# Fitting a nanobody to the helices of a YdhG-like protein

A helical surface sets an awkward chemical problem. Its backbone hydrogen bonds are mostly satisfied internally, so a binder must work largely with side chains. On this target, a YdhG-like domain-containing protein from the Bacteroidota/Chlorobiota group, greasy side chains lie beside acidic and polar ones. A binder has to cover the former without stranding the latter away from water.

Target sequence: MDAVEAYILDLEEPQRSILEYLHQLLLSHPEVTCQIRYKIPFYSRKKWVCYTNPREGGIELAFIQGAELSNEQGLLQARGRKMVTGVVFQSVGDIPEAALLEVIQEALLLDEVAPYNGPKRKKRKR

Starting nanobody (VHH): EVQLVESGGGLVQAGDSLRLSCTASGRTSSIYAMAWFRQAPGKEREFVSVIYRMRGTTDYADSVRGRFSISADSAKNTVYLQMNSLKPEDTAVYYCAVNVRGSLNPLYSESDYDHWGQGTQVTVSS

Here is the predicted structure of the unmutated complex.
Amino acid sequence: MDAVEAYILDLEEPQRSILEYLHQLLLSHPEVTCQIRYKIPFYSRKKWVCYTNPREGGIELAFIQGAELSNEQGLLQARGRKMVTGVVFQSVGDIPEAALLEVIQEALLLDEVAPYNGPKRKKRKR
Amino acid sequence: EVQLVESGGGLVQAGDSLRLSCTASGRTSSIYAMAWFRQAPGKEREFVSVIYRMRGTTDYADSVRGRFSISADSAKNTVYLQMNSLKPEDTAVYYCAVNVRGSLNPLYSESDYDHWGQGTQVTVSS
């Protein structure tokens, strides 16, 4: 956790405040942990759930199994990725907390009930 | 979950100093802020001071500003309340509390805090 806090505190505003908010929101959920992986914060419970990354002057929150999320809130974009979807926040004030909590809760439910669907060999072609 | 244990209370004379300690255990990585509240006999529990874990910023109730100082030792998961120039009106049970949800607003209310210690008595005689 100290490495993640150091990462957050080294960011310039508004990214620092955005990521501090997102970090606390994610950690407020039971059993969620955070590690620096690939030089950015990754969040997991049973599996890797999401990560945060500087993007476009803000912070992207990206969900690793994002294509399996309902996206009823309309927040998530694939941005050319097959499975990962995310949202970029440009300020703390732009964060729609209630909608974001719904997305996070759905992602954690998916983590709980769905098996990890990383790359698997397809059935052999006949 | 987070468990909290306060210590350091006692009987002192007006003008004396006293230092309270609060040690957190359990899921301490989820702690956003740690605070002291106090409850005098027959009164509502009131905010005394808060420290925000990551940034290290502090705030105080007006009645104690300049006399009380909150600090943290993150290596020990411990928060201290240094109480100087004590007055009989500081007599109360002092409670440690933690917020694990985060907030965009100042954390002055009991409802802002998720876990509480059992309290330590401070008595200031004239």
């Amino acid at each position: 956790m100290d490495a993640v806090e150091a990462y957050i505190l080294d960011l310039e505003e508004p990214q620092r405040s955005i990521l501090e908010y997102l970090h606390q929101l994610l950690l407020s959920h039971p059993e969620v942990t955070c590690q620096i992986r690939y030089k950015i914060p990754f969040y997991s419970r049973k599996k890797w759930v999401c990560y945060t990354n500087p993007r476009e002057g803000g912070i992207e929150l990206a969900f690793i199994q994002g294509a399996e999320l309902s996206n009823e809130q309309g927040l998530l974009q694939a941005r050319g990725r097959k499975m990962v979807t995310g949202v970029v926040f440009q300020s703390v004030g732009d964060i729609p907390e209630a909608a974001l909590l719904e997305v996070i809760q759905e992602a954690l439910l998916l983590d709980e009930v769905a098996p990890y669907n990383g790359p698997k060999r397809k059935k052999r072609k006949r | 979950e987070v468990q909290l244990v306060e210590s350091g209370g006692g009987l002192v004379q007006a003008g004396d100093s006293l230092r309270l300690s609060c040690t957190a255990s359990g899921r301490t990585s989820s702690i956003y802020a740690m605070a002291w509240f106090r409850q005098a006999p027959g009164k509502e529990r009131e905010f005394v001071s808060v420290i925000y874990r990551m940034r290290g910023t502090t705030d105080y109730a007006d009645s104690v500003r300049g006399r009380f100082s909150i600090s943290a030792d993150s290596a020990k998961n411990t928060v201290y309340l240094q109480m100087n120039s004590l007055k009989p009106e500081d007599t109360a049970v002092y409670y440690c509390a933690v917020n694990v949800r985060g907030s965009l607003n100042p954390l002055y209310s009991e409802s802002d805090y998720d876990h509480w210690g059992q309290g330590t008595q401070v008595t200031v005689s004239s």

All structures and binding outcomes here are computed predictions, and none has been measured. Residues are numbered sequentially along each chain, without an antibody numbering scheme.

In the starting model, the binder's CDR1 loop meets target Gln24 and the backbone around Leu27. CDR2 covers target Ile8 and Leu9 and the nearby glutamates, while CDR3 reaches Tyr21 and Val92. Each variant is built on the running best, initially this starting design, and compared with it.

## 1. Gly102Pro

Binder Gly102, in CDR3, only grazes target Gln24. The binder with Gly102Pro is predicted to bind about as avidly as the running best, which stays unchanged.

The proline ring rests against target Tyr21, Gln24 and Leu25. Losses elsewhere may offset that gain: binder Ser30 drops its hydrogen bond to Gln24, Met54 leaves Leu9, and Arg55 gives up its salt bridge with Glu13.

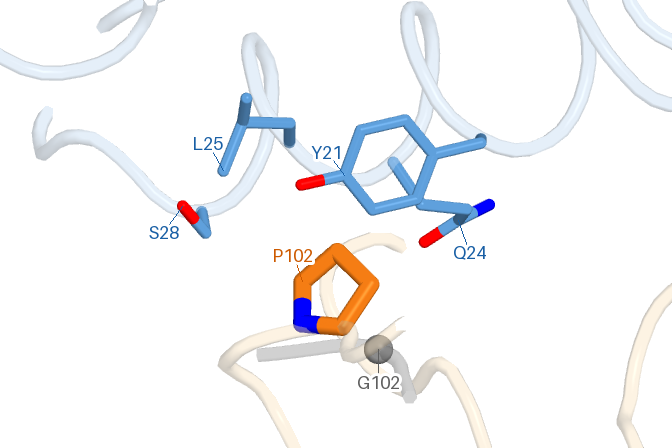
Gly102Pro near target Tyr21, Gln24 and Leu25, with the old side chain gray, the new one orange and target residues blue. These views use one predicted model apiece and draw its polar contacts as dashes; a bond that most other predictions lack is treated as absent in the text.

## 2. Met54Ile

Binder Met54, in CDR2, lies across target Glu5, Ile8, Leu9 and Glu20. The sequence containing Met54Ile is predicted to bind far more loosely and is set aside.

No reliable complex emerges. Isoleucine is also hydrophobic, but its shorter, branched shape may be harder to accommodate in this starting design.

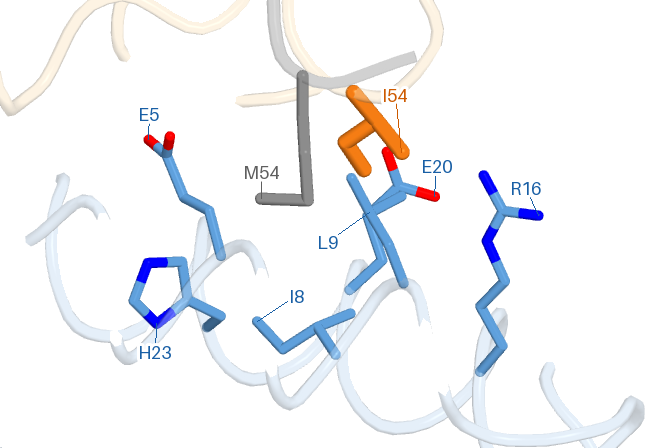
Met54Ile laid onto the earlier design's pose, beside target Glu5, Ile8, Leu9 and Glu20.

## 3. Met54Ile + Gly102Pro

This variant combines the changes at binder Met54, over the target's Ile8 and Leu9 patch, and Gly102, at the edge of Gln24. In the model, the pair makes the binder stickier and becomes the running best.

Ile54 keeps methionine's partners and adds Gln24, while Pro102 covers Tyr21, Gln24 and Leu25. Binder Arg53 and the backbones of Ser29 and Ile31 gain hydrogen bonds to Gln24. Arg55 loses its links to target Glu13 and Ser17 but escapes the like charge of Arg16. Neither change helps alone, so perhaps the rigid proline favors a seating in which isoleucine fits.

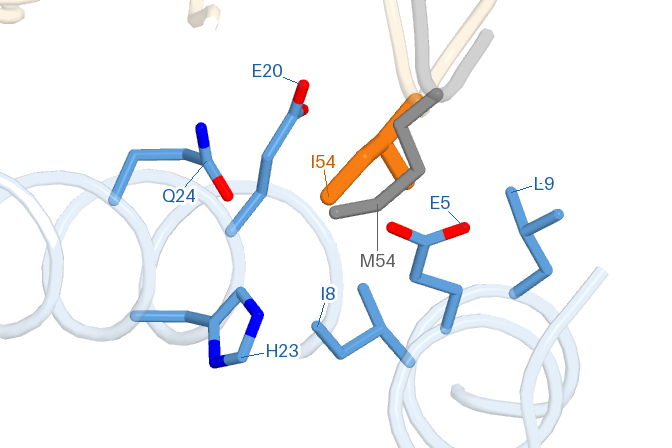
Met54Ile among target Glu5, Ile8, Leu9, Glu20 and Gln24.

## 4. Ile31Leu

Binder Ile31, in CDR1, hydrogen-bonds to target Gln24 through its backbone. The binder with Ile31Leu is expected to bind far less avidly than the running best and is dropped.

The model finds no convincing pose. Leucine offers the same backbone groups, so the contacts don't explain this, though moving the side chain's branch might reshape the loop.

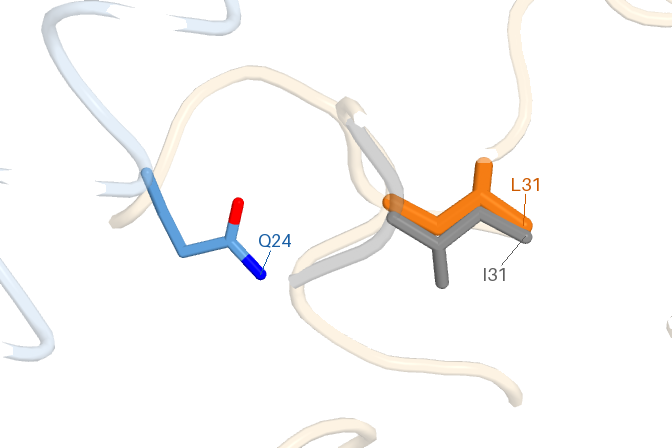
Ile31Leu beside target Gln24.

## 5. Asp114Gln

Binder Asp114, in CDR3, has no lasting contact with the target. The sequence containing Asp114Gln is predicted to bind more tightly, and the change is kept.

Gln114 also stays clear of the target, leaving no direct explanation. Removing a negative charge might suit this acidic site or alter the loop's shape.

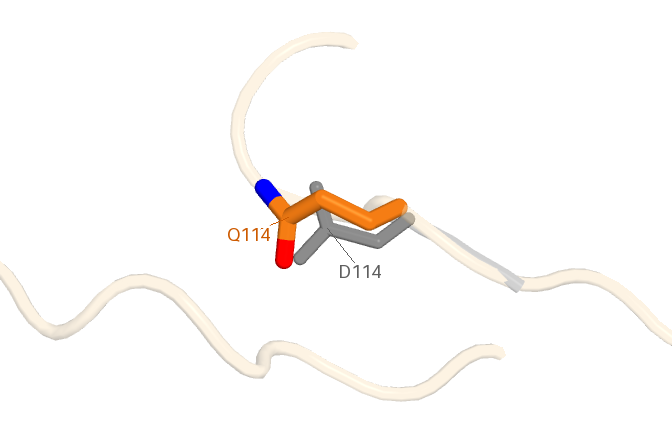
Asp114Gln, with no target residue close enough to draw.

## 6. Arg27Val + Ile31Thr

In CDR1, binder Arg27 hydrogen-bonds to the backbone of target Leu27, His29 and Val32, while Ile31's backbone holds Gln24. Together, the changes leave the modelled binder far less sticky, and both are discarded.

There is no dependable pose. Valine cannot replace arginine's side-chain hydrogen bonds, but threonine may also do harm, and this variant cannot separate the two.

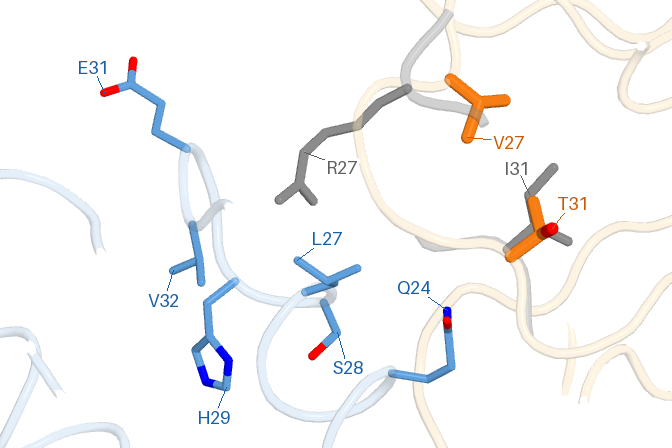
Arg27Val + Ile31Thr laid onto the earlier pose, near target Gln24, Leu27, His29 and Val32.

## 7. Pro102Glu

Binder Pro102 sits against target Tyr21, Gln24 and Leu25. The binder with Pro102Glu is predicted to bind far less avidly, so proline stays.

The complex is no longer modelled with confidence. Glutamate would bring a charge to a largely nonpolar patch near target Glu97. It also removes the ring on which Ile54 seems to depend.

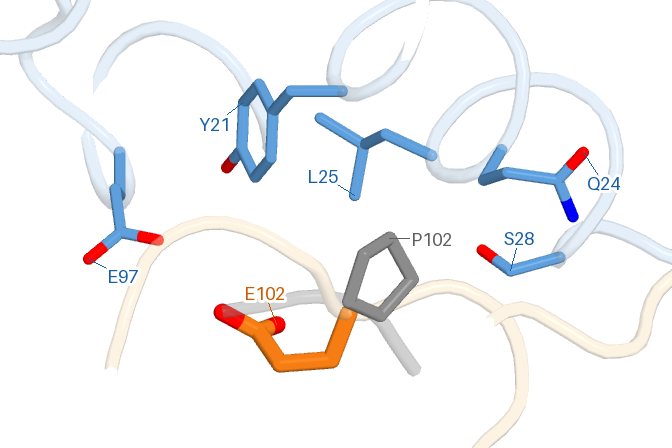
Pro102Glu laid onto the earlier pose, facing target Tyr21, Gln24, Leu25 and Glu97.

## 8. Arg27Leu

Binder Arg27 reaches the target backbone at Leu27, His29 and Val32. The sequence containing Arg27Leu is computed to bind far more loosely and is not kept.

No credible pose remains, and here the arginine is the only residue replaced. Where a helix ends in a loop, backbone carbonyls are often left exposed. Arginine can donate hydrogen bonds to them and leucine's side chain cannot, which likely accounts for the loss.

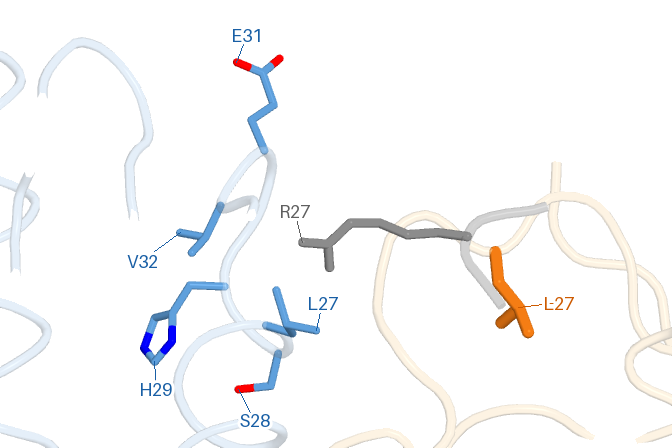
Arg27Leu laid onto the earlier pose, near target Leu27, His29 and Val32.

## 9. Arg27Ser + Ile54Arg

Binder Arg27 grips the target backbone, and Ile54 covers Ile8, Leu9 and their polar neighbors. In the prediction, this pair makes the binder far less sticky, and the running best stands.

The binder finds no settled position. Serine is probably too short to bridge the gap, and arginine at 54 would put a bulky charge over hydrophobic residues. Either could be responsible.

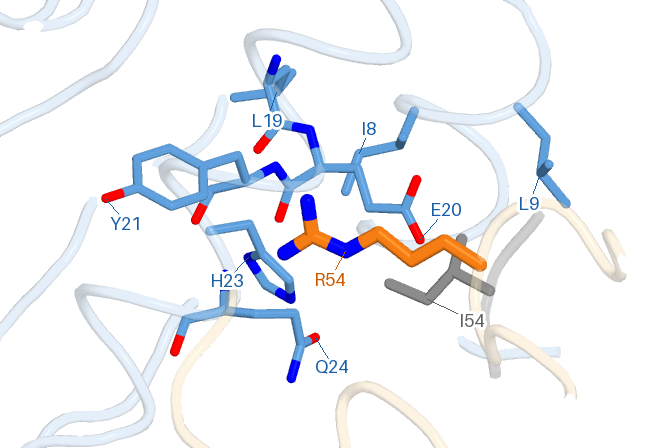
Ile54Arg laid onto the earlier pose, near target Ile8, Leu9, Glu20 and Gln24.

## 10. Ser30Ala

Binder Ser30, in CDR1, uses its backbone to hydrogen-bond to target Gln24. The binder with Ser30Ala is expected to bind more avidly and becomes the running best.

Ala30 preserves that bond, so the hydroxyl appears dispensable. No new contact accounts for the gain, but alanine may favor the loop's bound shape.

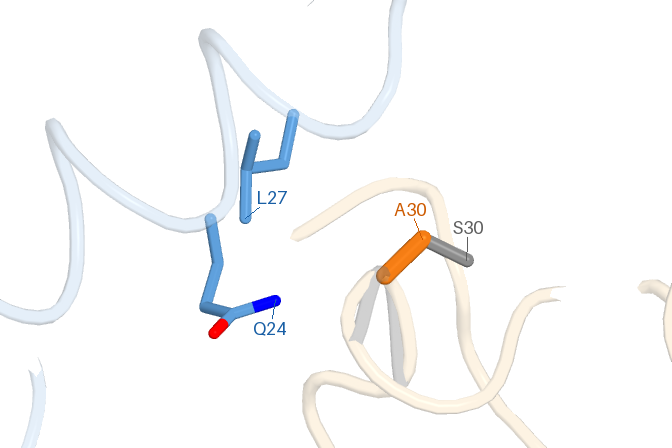
Ser30Ala near target Gln24 and Leu27.

## 11. Ser29Arg + Thr57Asp

Binder Ser29 makes a backbone hydrogen bond to target Gln24, while Thr57, in CDR2, has no persistent partner on the target. The sequence containing both changes is predicted to bind more tightly, and both carry forward.

Arg29 keeps the backbone bond and adds a salt bridge to target Asp2, while Asp57 stays out of contact. Binder Arg27 picks up a hydrogen bond to the His29 backbone, and Leu104 slips off target Ile95. The salt bridge is a plausible cause, although neither change is tested alone.

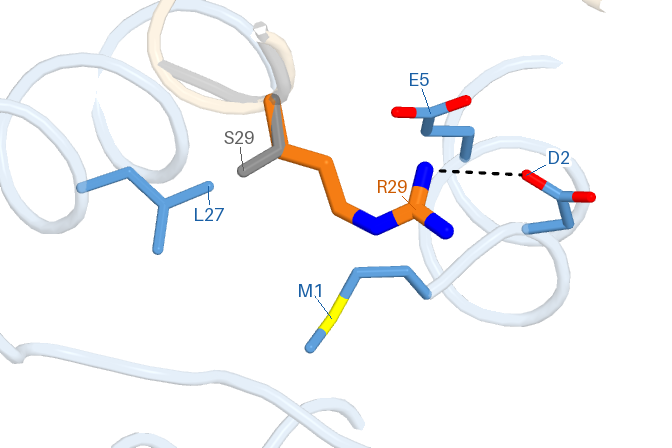
Ser29Arg near target Met1, Asp2, Glu5 and Leu27.

## 12. Met34Ile

Binder Met34, in CDR1, makes no regular contact with the target. Met34Ile leaves the binder about as sticky in the model, so the running best keeps methionine.

Ile34 is likewise out of contact. Binder Leu104 regains target Ile95 while Arg27 loses its bond to His29, shifts that may roughly cancel.

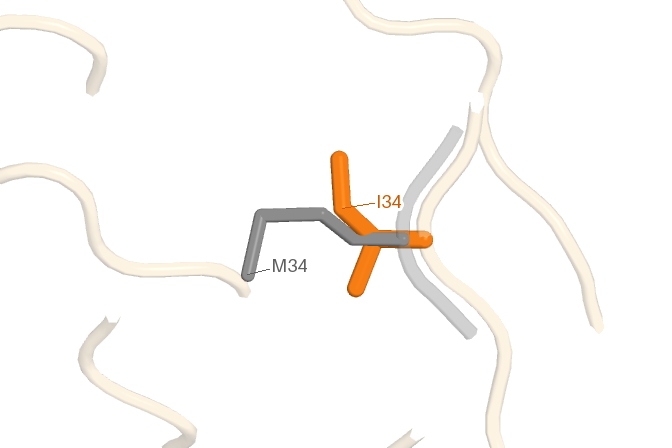
Met34Ile, with no target residue within drawing range.

## 13. Leu107Val

Binder Leu107, in CDR3, does not consistently touch the target. The binder with Leu107Val is predicted to bind more avidly and takes over as the running best.

Val107 adds no contact. In fact, binder Tyr32 leaves target Glu20, and Leu104 loses its packing and backbone hydrogen bond with Glu97. The contacts don't explain the gain, which may arise within the loop.

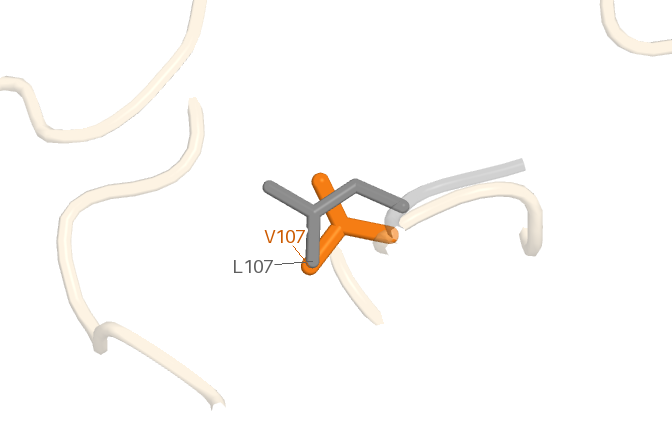
Leu107Val, with no target residue near enough to show.

## 14. Leu104Ile

Binder Leu104, in CDR3, nestles against target Tyr21 and Val92. The sequence containing Leu104Ile is expected to bind more loosely, so leucine remains.

Ile104 keeps both partners and adds packing and a backbone hydrogen bond with Glu97. More contacts need not mean a better fit: leucine's shape may simply match this hydrophobic patch more closely.

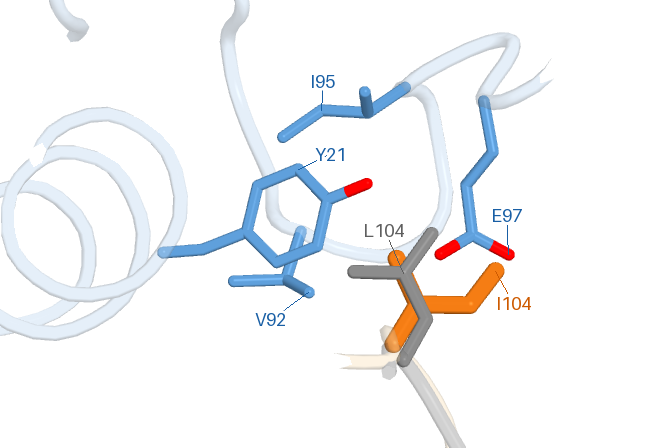
Leu104Ile beside target Tyr21, Val92, Ile95 and Glu97.

## 15. Tyr32Asn + Ile54His

Binder Tyr32, in CDR1, leans on target Gln24, as does Ile54 from its place over Ile8 and Leu9. The pair renders the modelled binder far less sticky and is rejected.

No trustworthy pose results. Asparagine gives up a broad aromatic surface, and histidine brings a polar ring to a greasy patch. Their separate costs are unknown.

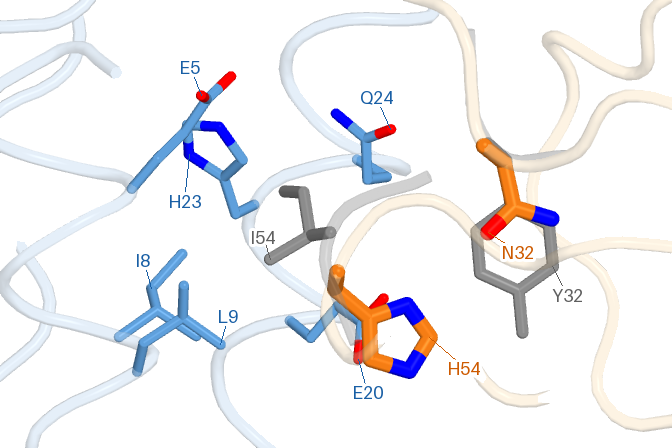
Tyr32Asn + Ile54His laid onto the earlier pose, near target Ile8, Leu9, Glu20 and Gln24.

## 16. Leu104Gly

Binder Leu104 covers target Tyr21 and Val92. The binder with Leu104Gly is predicted to bind far less avidly and goes no further.

Gly104 merely brushes Tyr21 and Glu97, and binder Ile54 loses touch with Gln24. Removing the side chain probably leaves the patch uncovered and loosens the loop, a larger cost than reshaping it to isoleucine.

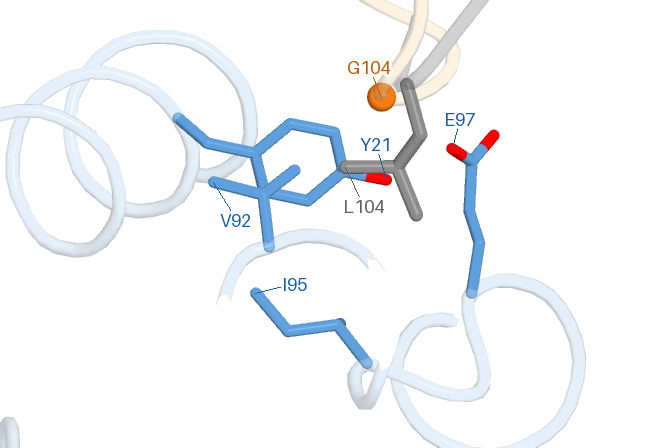
Leu104Gly near target Tyr21, Val92 and Glu97.

## 17. Arg53Lys

Binder Arg53, in CDR2, forms a salt bridge with target Glu5 and a hydrogen bond to Gln24. The sequence containing Arg53Lys is computed to bind far more loosely, so arginine stays.

Lys53 keeps the salt bridge but not the bond to Gln24, which binder Arg29's backbone also releases. Charge alone seems insufficient. Arginine's broad guanidinium group can span both partners in a way lysine's single amine apparently cannot.

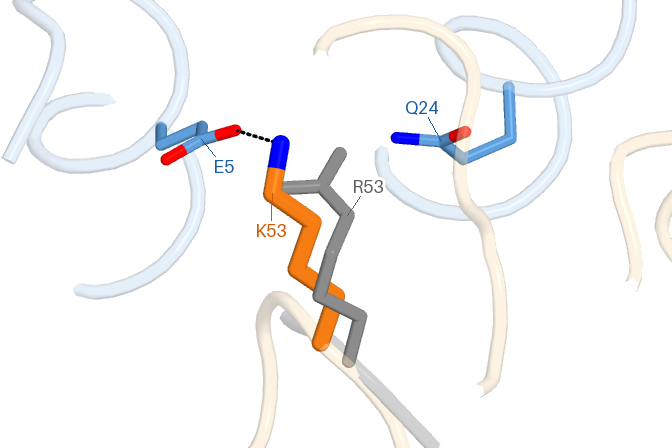
Arg53Lys with target Glu5 and Gln24.

## 18. Arg29Leu + Arg53Lys

Binder Arg29 packs against and forms a salt bridge with target Asp2, and its backbone bonds to Gln24. Arg53 links Glu5 and Gln24. In the model, the two changes make the binder far less sticky, and neither is kept.

No firm pose is found. Leucine cannot pair with Asp2, but Arg53Lys is already very costly alone, so leucine's share is unclear.

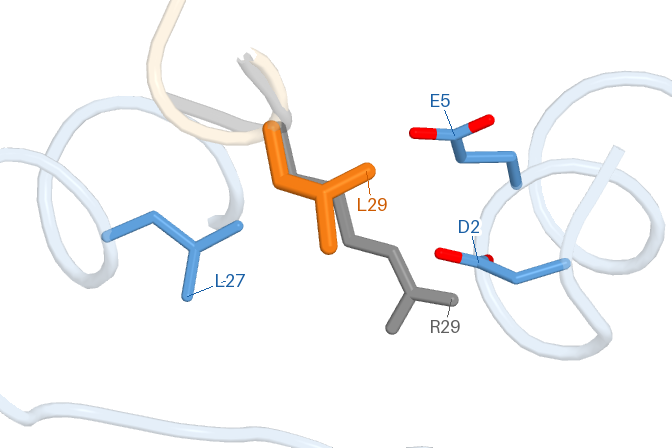
Arg29Leu laid onto the earlier pose, near target Asp2, Glu5 and Leu27.

## What this target wants from a binder

The overall best is variant 13, carrying Ser29Arg + Ser30Ala + Met54Ile + Thr57Asp + Gly102Pro + Leu107Val + Asp114Gln. It has a confidently modelled interface and is predicted to bind far better than the starting design.

Final sequence: EVQLVESGGGLVQAGDSLRLSCTASGRTRAIYAMAWFRQAPGKEREFVSVIYRIRGDTDYADSVRGRFSISADSAKNTVYLQMNSLKPEDTAVYYCAVNVRPSLNPVYSESDYQHWGQGTQVTVSS

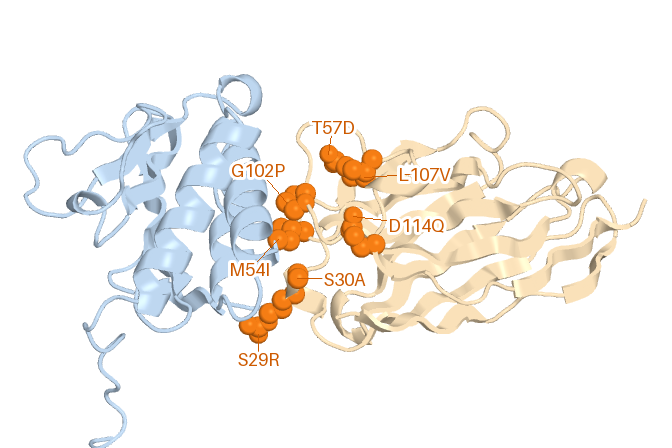
The final complex, with the target pale blue, the binder pale orange and side chains that differ from the start as orange spheres.

The predictions favor a binder that surrounds target Gln24, with hydrogen bonds from Arg53 and the CDR1 backbone and packing from Tyr32, Ile54 and Pro102. On the hydrophobic patches, they favor closely fitted nonpolar side chains: Ile54 over target Ile8 and Leu9, Pro102 against Tyr21 and Leu25, and Leu104 on Tyr21 and Val92. Ile54 and Pro102 help only as a pair.

Arginines supply the polar grip. Binder Arg27 holds the target backbone at Leu27, His29 and Val32, and Arg53 pairs with Glu5. Arg29 and Arg55 meet Asp2 and Glu20, though their individual worth is untested. Ala30, Val107 and Gln114 are also favored, for reasons the contacts do not reveal.

The predictions argue against replacing Arg27, putting a negative charge at 102 or stripping the side chain from 104. Polar residues at 54 are suspect, although they appear only alongside other changes. Even conservative swaps deserve caution, since Ile31Leu, Arg53Lys and Leu104Ile all weaken predicted binding.